# Designing a nanobody against a DUF6514 family protein

The target is a DUF6514 family protein from Eubacteriales.

Target sequence: MQYLYRPNECQMTFQEAGARQVYGIDCYRRDRKDAPPVAQYRDVSIDRGEMDRLADRCNRGQLDPLQLEDVILDAIL

Starting nanobody, numbered sequentially like the target: QVQLQESGGGLVQAGGSLRLSCAASGSINLIVVWTWYRQAPGKQREWVATMFPLGTADYASSVEGRFTLSRDNAKNTVYLQMNSLKPEDTAVYYCNLLYEGVHYWGQGTQVTVSS

This is the structural model for those sequences.
């Protein structure tokens, strides 16, 4: 079974109108891309490029989504 | 359950510096968002700065260039270095931690900047 990792995007609101675009990472099954992600982390970085590079690492490594948390933790350290 | 302890507040002259700390205890990992807020008497709570899990930080325009976030992951602690302090920075400073969709709050630490 193959998986696809992609950045996600949402807004984090600070006070009234102080919204910021914040990025995380989703994991989808390749055969069910229109279904909800099988793993998801939100609010990881405000740098889209950083999340693009993380998703690329996960895709190149054929990462199992059960290991996604460990990959994020390694990127923090 | 997660508990936060702020420290480092106090009285300082205008132009001076303080470093605030917020230490988290409990069962958490490092995939957390740290935020500082402040509230002066009679005013609405104001966002100050946020640090995201991968180490990027964002600041309110009123403090950018004067305040700097840093962290010590081994101690589950975030720091707010406050330089070039102004009387307008006088407030109770609150630490907030977002972990697994839940917000945790400290009790606050008073910062008073005299002219």
């Amino acid at each position: 079974m193959q998986y696809l990792y992609r950045p996600n995007e949402c807004q984090m609101t600070f006070q009234e109108a102080g919204a910021r675009q914040v990025y995380g990472i989703d994991c989808y099954r390749r055969d069910r891309k229109d279904a909800p992600p099988v793993a998801q982390y939100r609010d990881v970085s405000i740098d889209r490029g950083e999340m693009d590079r993380l998703a690329d690492r996960c895709n190149r490594g054929q990462l199992d989504p059960l290991q996604l948390e460990d990959v994020i933790l390694d990127a923090i350290l | 359950q997660v508990q936060l302890q702020e420290s480092g507040g106090g009285l300082v002259q205008a132009g001076g510096s303080l470093r605030l700390s917020c230490a988290a205890s409990g069962s958490i990992n490092l995939i957390v968002v740290w935020t500082w807020y402040r509230q002066a008497p009679g005013k609405q709570r104001e966002w100050v700065a946020t640090m995201f899990p991968l180490g990027t930080a964002d600041y309110a325009s009123s403090v950018e260039g004067r305040f700097t976030l840093s962290r010590d992951n081994a101690k589950n602690t975030v720091y707010l270095q406050m330089n070039s302090l102004k009387p307008e920075d006088t407030a109770v400073y609150y630490c907030n931690l977002l972990y697994e969709g839940v917000h945790y709050w400290g009790q606050g630490t008073q910062v008073t900047v005299s002219s």

All structures and outcomes here are computed rather than measured, so real binding may differ.

## Step 1: L54A

Compared with the starting design, L54A ranks far lower for predicted binding. L54, in the binder's CDR2, lies against target V44, S45, E50, A75 and I76 and pairs its backbone with V44. Alanine only grazes this site and loses the hydrogen bond, while CDR1 gives up contacts with target L73 and I76. The leucine probably anchors more than its own loop.

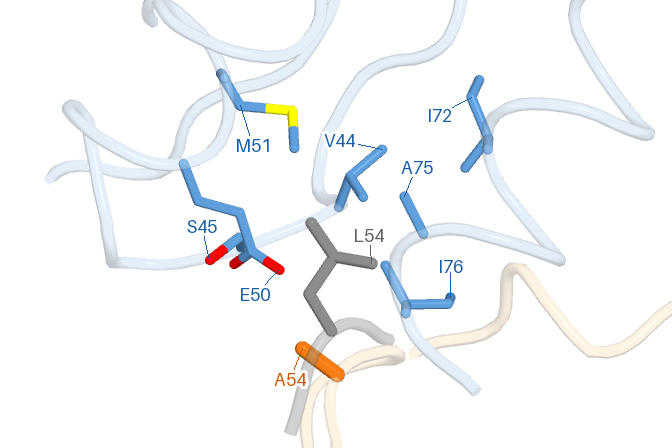
L54A beside target V44, E50 and I76, with the old side chain gray, the new one orange and target residues blue. The close-ups each come from a single predicted structure, whose polar contacts are dashed; the text counts only contacts that most of the models share.

## Step 2: I31Q+T50D+F52Y+L54K

In the model, I31Q+T50D+F52Y+L54K appears strongly unfavorable to binding. The original residues cover much of the target's nonpolar surface: I31 meets Y41, I72 and L73, T50 meets F14, and F52 meets M12, V22 and I46. Every replacement is more polar, but with no reliable pose, the loss cannot be traced to any one.

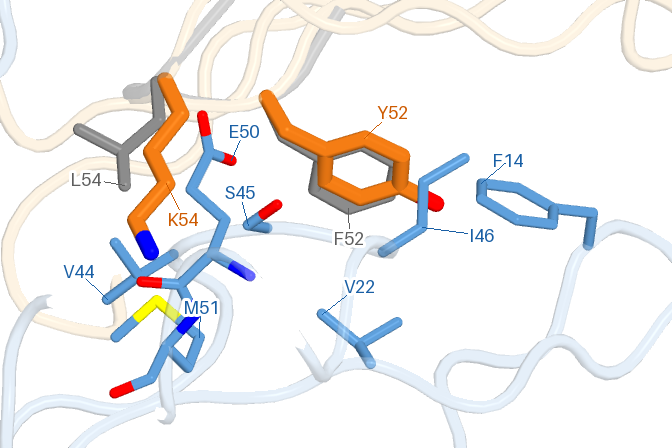
F52Y and L54K overlaid on the earlier pose, near target V22, V44, I46 and E50.

## Step 3: F52S

The predicted binding outlook for F52S is strongly negative. The CDR2 phenylalanine spans target M12, V22, S45 and I46, whereas serine reaches only the last two. Binder L98 picks up M12, but framework W47 loses target F14 and CDR1 sheds contacts too. The scattered gains apparently cannot replace a ring on this hydrophobic patch.

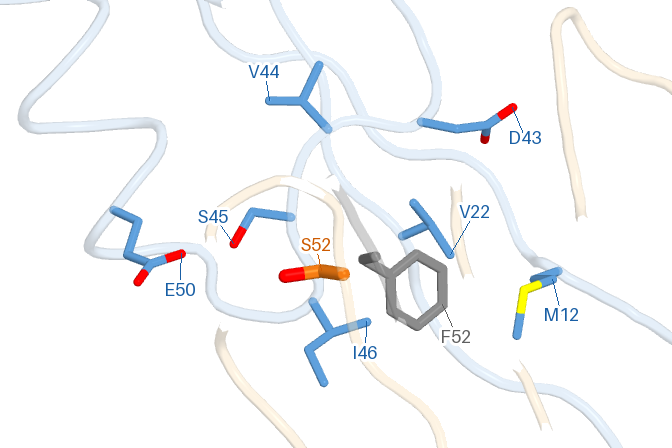
F52S among target M12, V22, S45 and I46.

## Step 4: P53L

For P53L, the computed verdict is little change. Unlike proline, leucine has a backbone NH, and this CDR2 position now forms main-chain hydrogen bonds with target D43 and V44. However, it leaves target I76, and binder N29 loses its hydrogen bond to target E69. Gains and losses may cancel.

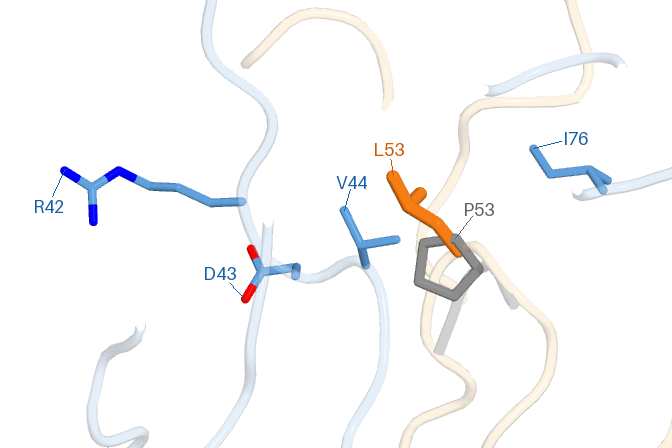
P53L near target D43, V44 and I76.

## Step 5: L54K

Against the working design, still the starting sequence, L54K ranks lower for predicted binding. Lysine forms a salt bridge with target E50 and still touches I76, but loses V44, S45, A75 and the backbone pairing. The ion pair seems a poor trade for leucine's fit.

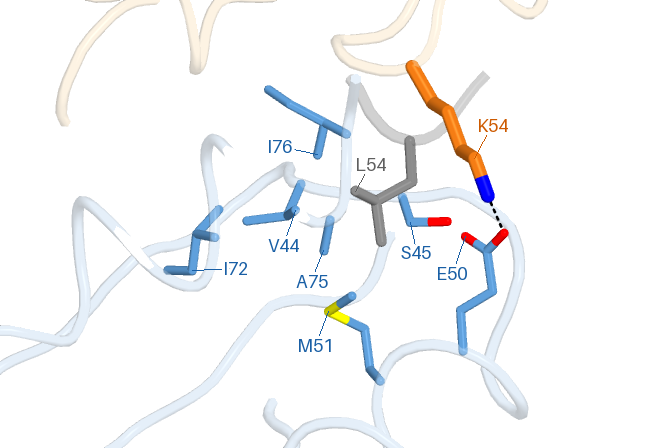
L54K near target V44, E50 and I76.

## Step 6: I31Y

Placed in the working design, I31Y looks unfavorable to predicted binding. The CDR1 isoleucine sits between target Y41 and the helical residues I72 and L73. Tyrosine keeps Y41 and hydrogen-bonds to the backbone of target R42, but leaves the helix, suggesting that the ring fits this spot poorly.

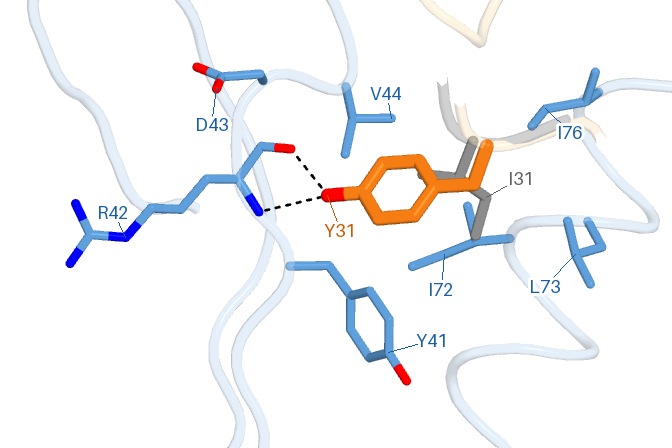
I31Y among target Y41, R42, I72 and L73.

## Step 7: T35H+F52Y+L54E+L98I

The modelled outlook for T35H+F52Y+L54E+L98I is sharply negative. Binder H35 and I98 only brush the target, and Y52 retains just I46 of the old target patch. Binder E54 hydrogen-bonds to the backbone of target I46 but abandons V44, A75 and I76. Lost hydrophobic packing and repulsion from target E50 are plausible causes, though no change is isolated.

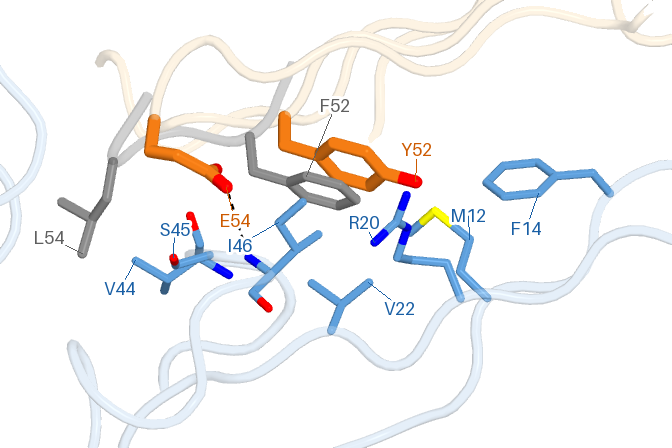
L54E and F52Y near target M12, V22, S45 and I46.

## Step 8: P53V

The computed verdict on P53V is beneficial, and it becomes the working design. Like leucine here, valine makes backbone hydrogen bonds with target D43 and V44, but it also preserves proline's packing against V44 and I76. Its compact, β-branched shape may suit an extended backbone while keeping the helix within reach.

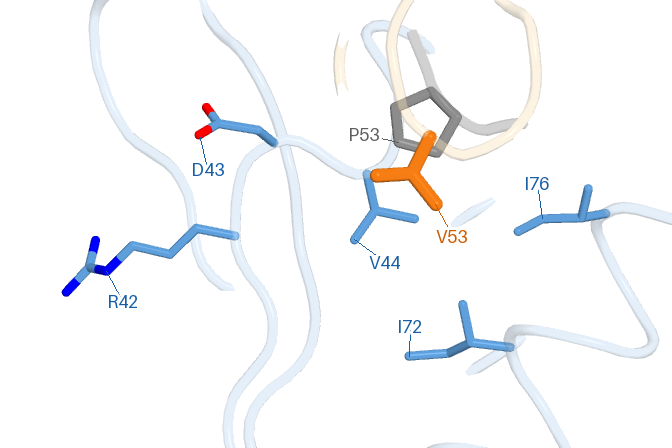
P53V beside target D43, V44 and I76.

## Step 9: L54T

Set against the new working design, L54T ranks lower for predicted binding. Threonine keeps the backbone pairing and adds hydrogen bonds to target E50 and the V44 main chain. It no longer packs against target V44, S45, A75 or I76, so filling the site seems to matter more than adding polar bonds.

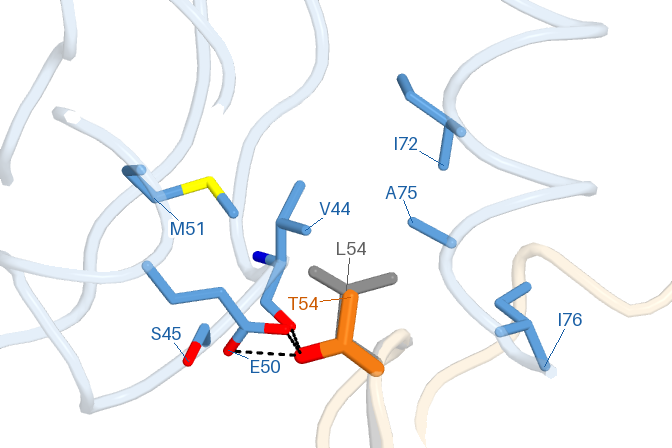
L54T near target V44, E50, A75 and I76.

## Step 10: I31L

I31L appears unfavorable to binding in the model. Both isomers touch target Y41, E69, I72 and L73, so the contacts do not explain the drop. Isoleucine's branching may simply fit better.

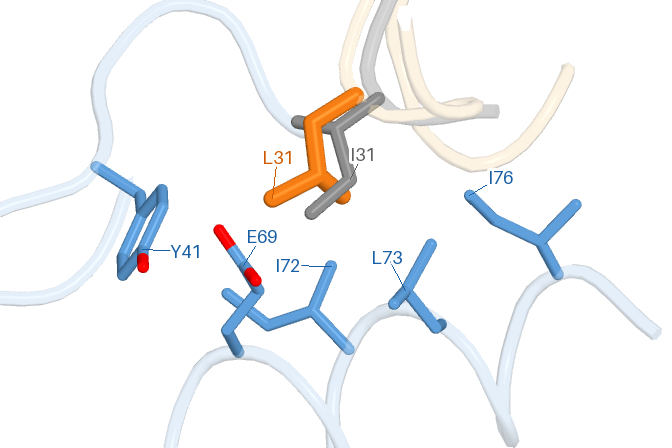
I31L among target Y41, E69, I72 and L73.

## Step 11: L30M

The predicted outlook for L30M is roughly neutral. In CDR1, leucine touches target I76, while the longer methionine also reaches L73 and L77. The extra contact may be offset by the cost of ordering a flexible side chain.

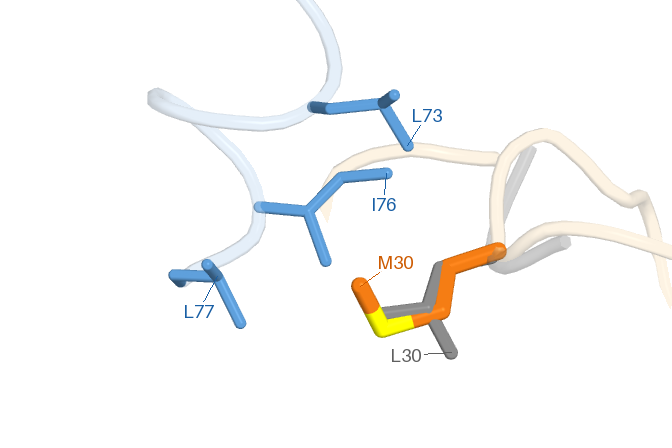
L30M alongside target L73, I76 and L77.

## Step 12: L98Y

For L98Y, the modelled verdict is little difference. Either side chain at this CDR3 position only skims target D43, so the ring seems to find no additional surface to cover.

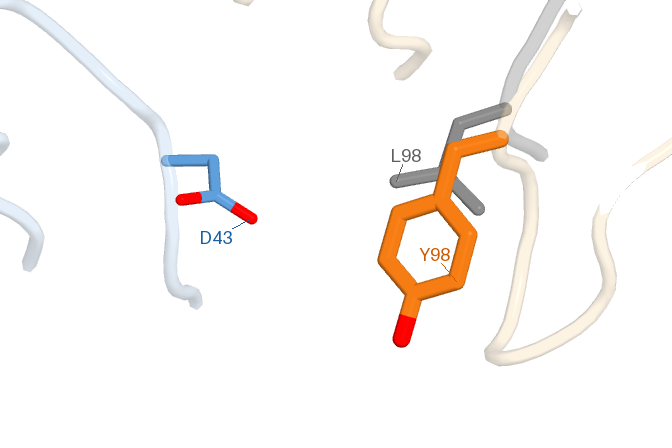
L98Y near target D43.

## Step 13: L30G+I31A+F52A+L54N

Relative to the working design, L30G+I31A+F52A+L54N ranks far lower for predicted binding. These changes strip hydrophobic bulk from both CDR1 and CDR2, where it met target I72, L73, I76, M12 and V22. No dependable pose emerges, and the individual contributions cannot be separated.

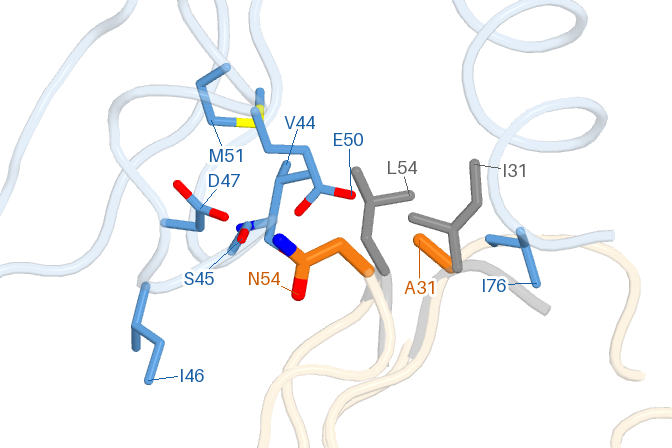
L54N and I31A overlaid on the earlier pose, with target V44, E50 and I76.

## Step 14: V33F

In the working design, V33F looks very unfavorable to predicted binding. The CDR1 valine hardly reaches target D43, whereas phenylalanine presses against both D43 and M12. Binder V53 meanwhile loses its backbone hydrogen bond to D43, suggesting that the ring crowds the neighboring CDR2 pairing.

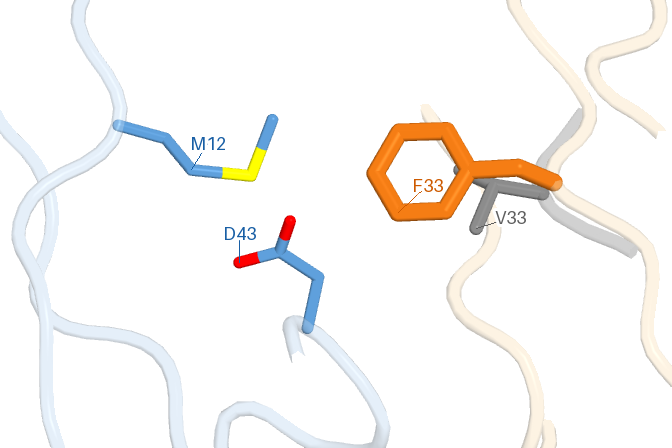
V33F beside target M12 and D43.

## Step 15: L54H

The computed binding outlook for L54H is strongly negative. The model cannot place this variant with confidence, leaving no new contacts to inspect. A flat, polar imidazole is presumably a poor substitute for leucine between target V44, A75 and I76.

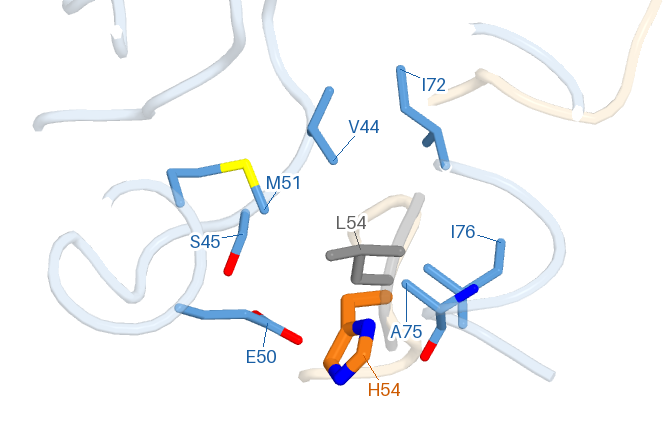
L54H near target V44, E50, A75 and I76.

## Step 16: T56L

The predicted verdict on T56L is beneficial, and it joins P53V in the working design. The CDR2 threonine hydrogen-bonds to target S45 and the I46 backbone. Leucine gives up both bonds but stays against I46, and binder L30 regains target L77. Better nonpolar cover of I46 may be responsible, though the contacts alone do not establish it.

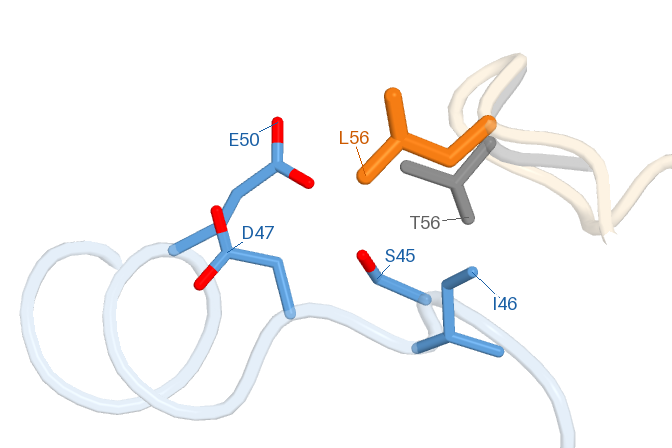
T56L beside target S45 and I46.

## Step 17: L30G+F52Y+V53P+E100R

Compared with the working design, L30G+F52Y+V53P+E100R ranks far lower for predicted binding. Binder Y52 keeps phenylalanine's contacts, and R100 forms a salt bridge with target E69. But glycine lets go of target I76 and L77, and proline removes the backbone bonds to target D43 and V44. Those losses are likely contributors, although the changes come together.

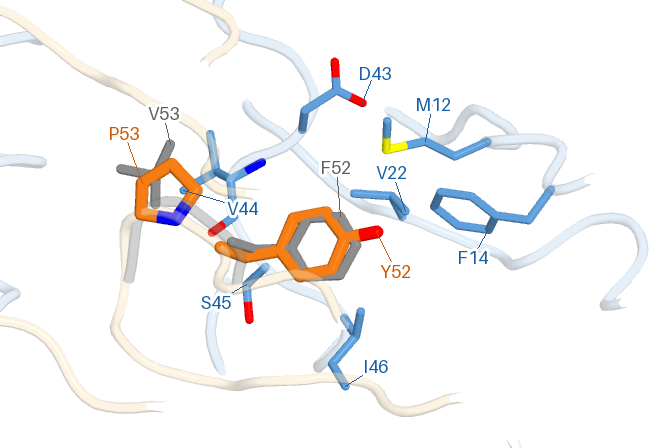
F52Y and V53P near target M12, V22, D43 and V44.

## Step 18: E100R

On its own, E100R seems inconsequential for predicted binding. The CDR3 glutamate has no steady contact, while arginine pairs with target E69, perhaps too exposed to solvent to gain much. This suggests that the previous step's drop comes mainly from the other changes.

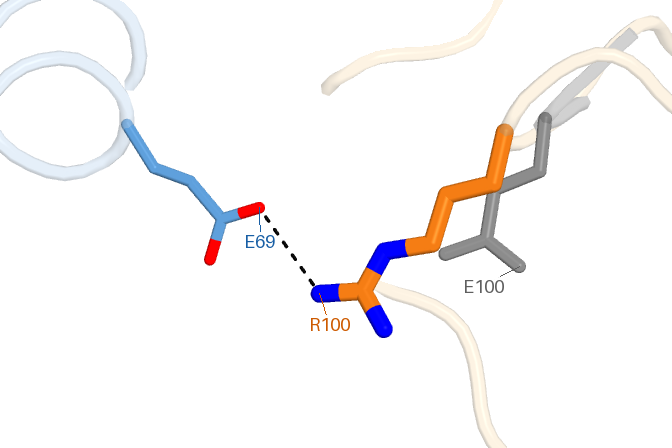
E100R beside target E69.

## Step 19: V53K+L56S+D58S+Y59N

The modelled outlook for V53K+L56S+D58S+Y59N is positive, and all four CDR2 changes are carried forward. Binder K53 leaves target I76 but keeps the backbone pairing with D43 and V44 and adds a hydrogen bond to the R42 backbone. Binder S56 packs against target I46 and bonds to its main chain.

Binder S58 exchanges a salt bridge with target R20 for a hydrogen bond and also touches M12. Where Y59 only grazed R20, the backbone of N59 now bonds to it. This wider polar network may explain the gain, but no single change can take the credit.

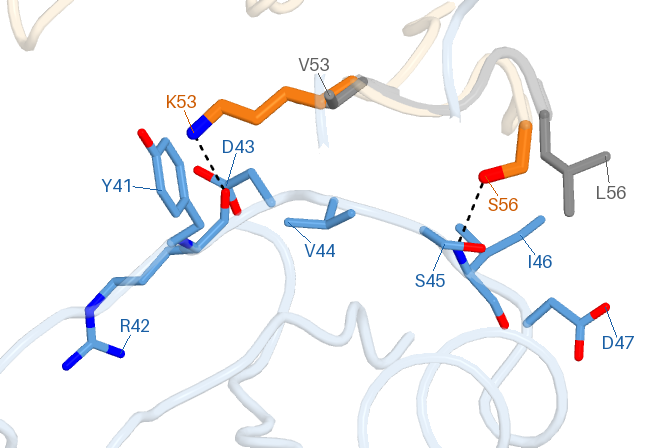
V53K and L56S along target R42, D43, V44 and I46.

## What this target wants from a binder

The best design carries P53K+T56S+D58S+Y59N relative to the start. It ranks far higher for predicted binding, with a confidently modelled interface.

Final sequence: QVQLQESGGGLVQAGGSLRLSCAASGSINLIVVWTWYRQAPGKQREWVATMFKLGSASNASSVEGRFTLSRDNAKNTVYLQMNSLKPEDTAVYYCNLLYEGVHYWGQGTQVTVSS

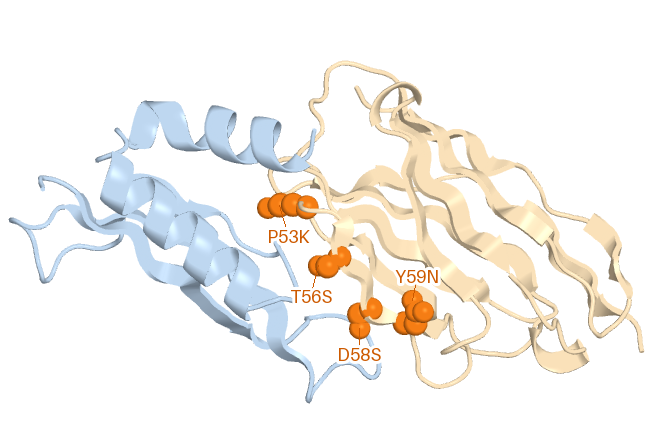
The final complex, with the target pale blue, the binder pale orange and side chains that differ from the start as orange spheres.

The predictions favor a hydrophobic core built from CDR1 and CDR2. Binder position 54 wants leucine against target V44, A75 and I76, since every smaller, polar or charged replacement does worse. Position 52 favors phenylalanine over target M12, V22 and I46, and position 31 favors isoleucine between target Y41, I72 and L73. Leucine or methionine serves at position 30, while binder T35, W47 and T50 cover target F14.

Around this core, the model favors CDR2 backbone pairing with target D43 and V44. That calls for a residue other than proline at position 53, though the side chain matters too: valine helps, leucine is neutral, and lysine appears in the best combination. Position 56 accepts leucine or, in that combination, serine against target I46, with binder S58 and N59 engaging target R20.

The predictions argue against a bulky ring at position 33 and against trading core packing for hydrogen bonds or salt bridges. The CDR3 changes tested alone, at positions 98 and 100, make little predicted difference.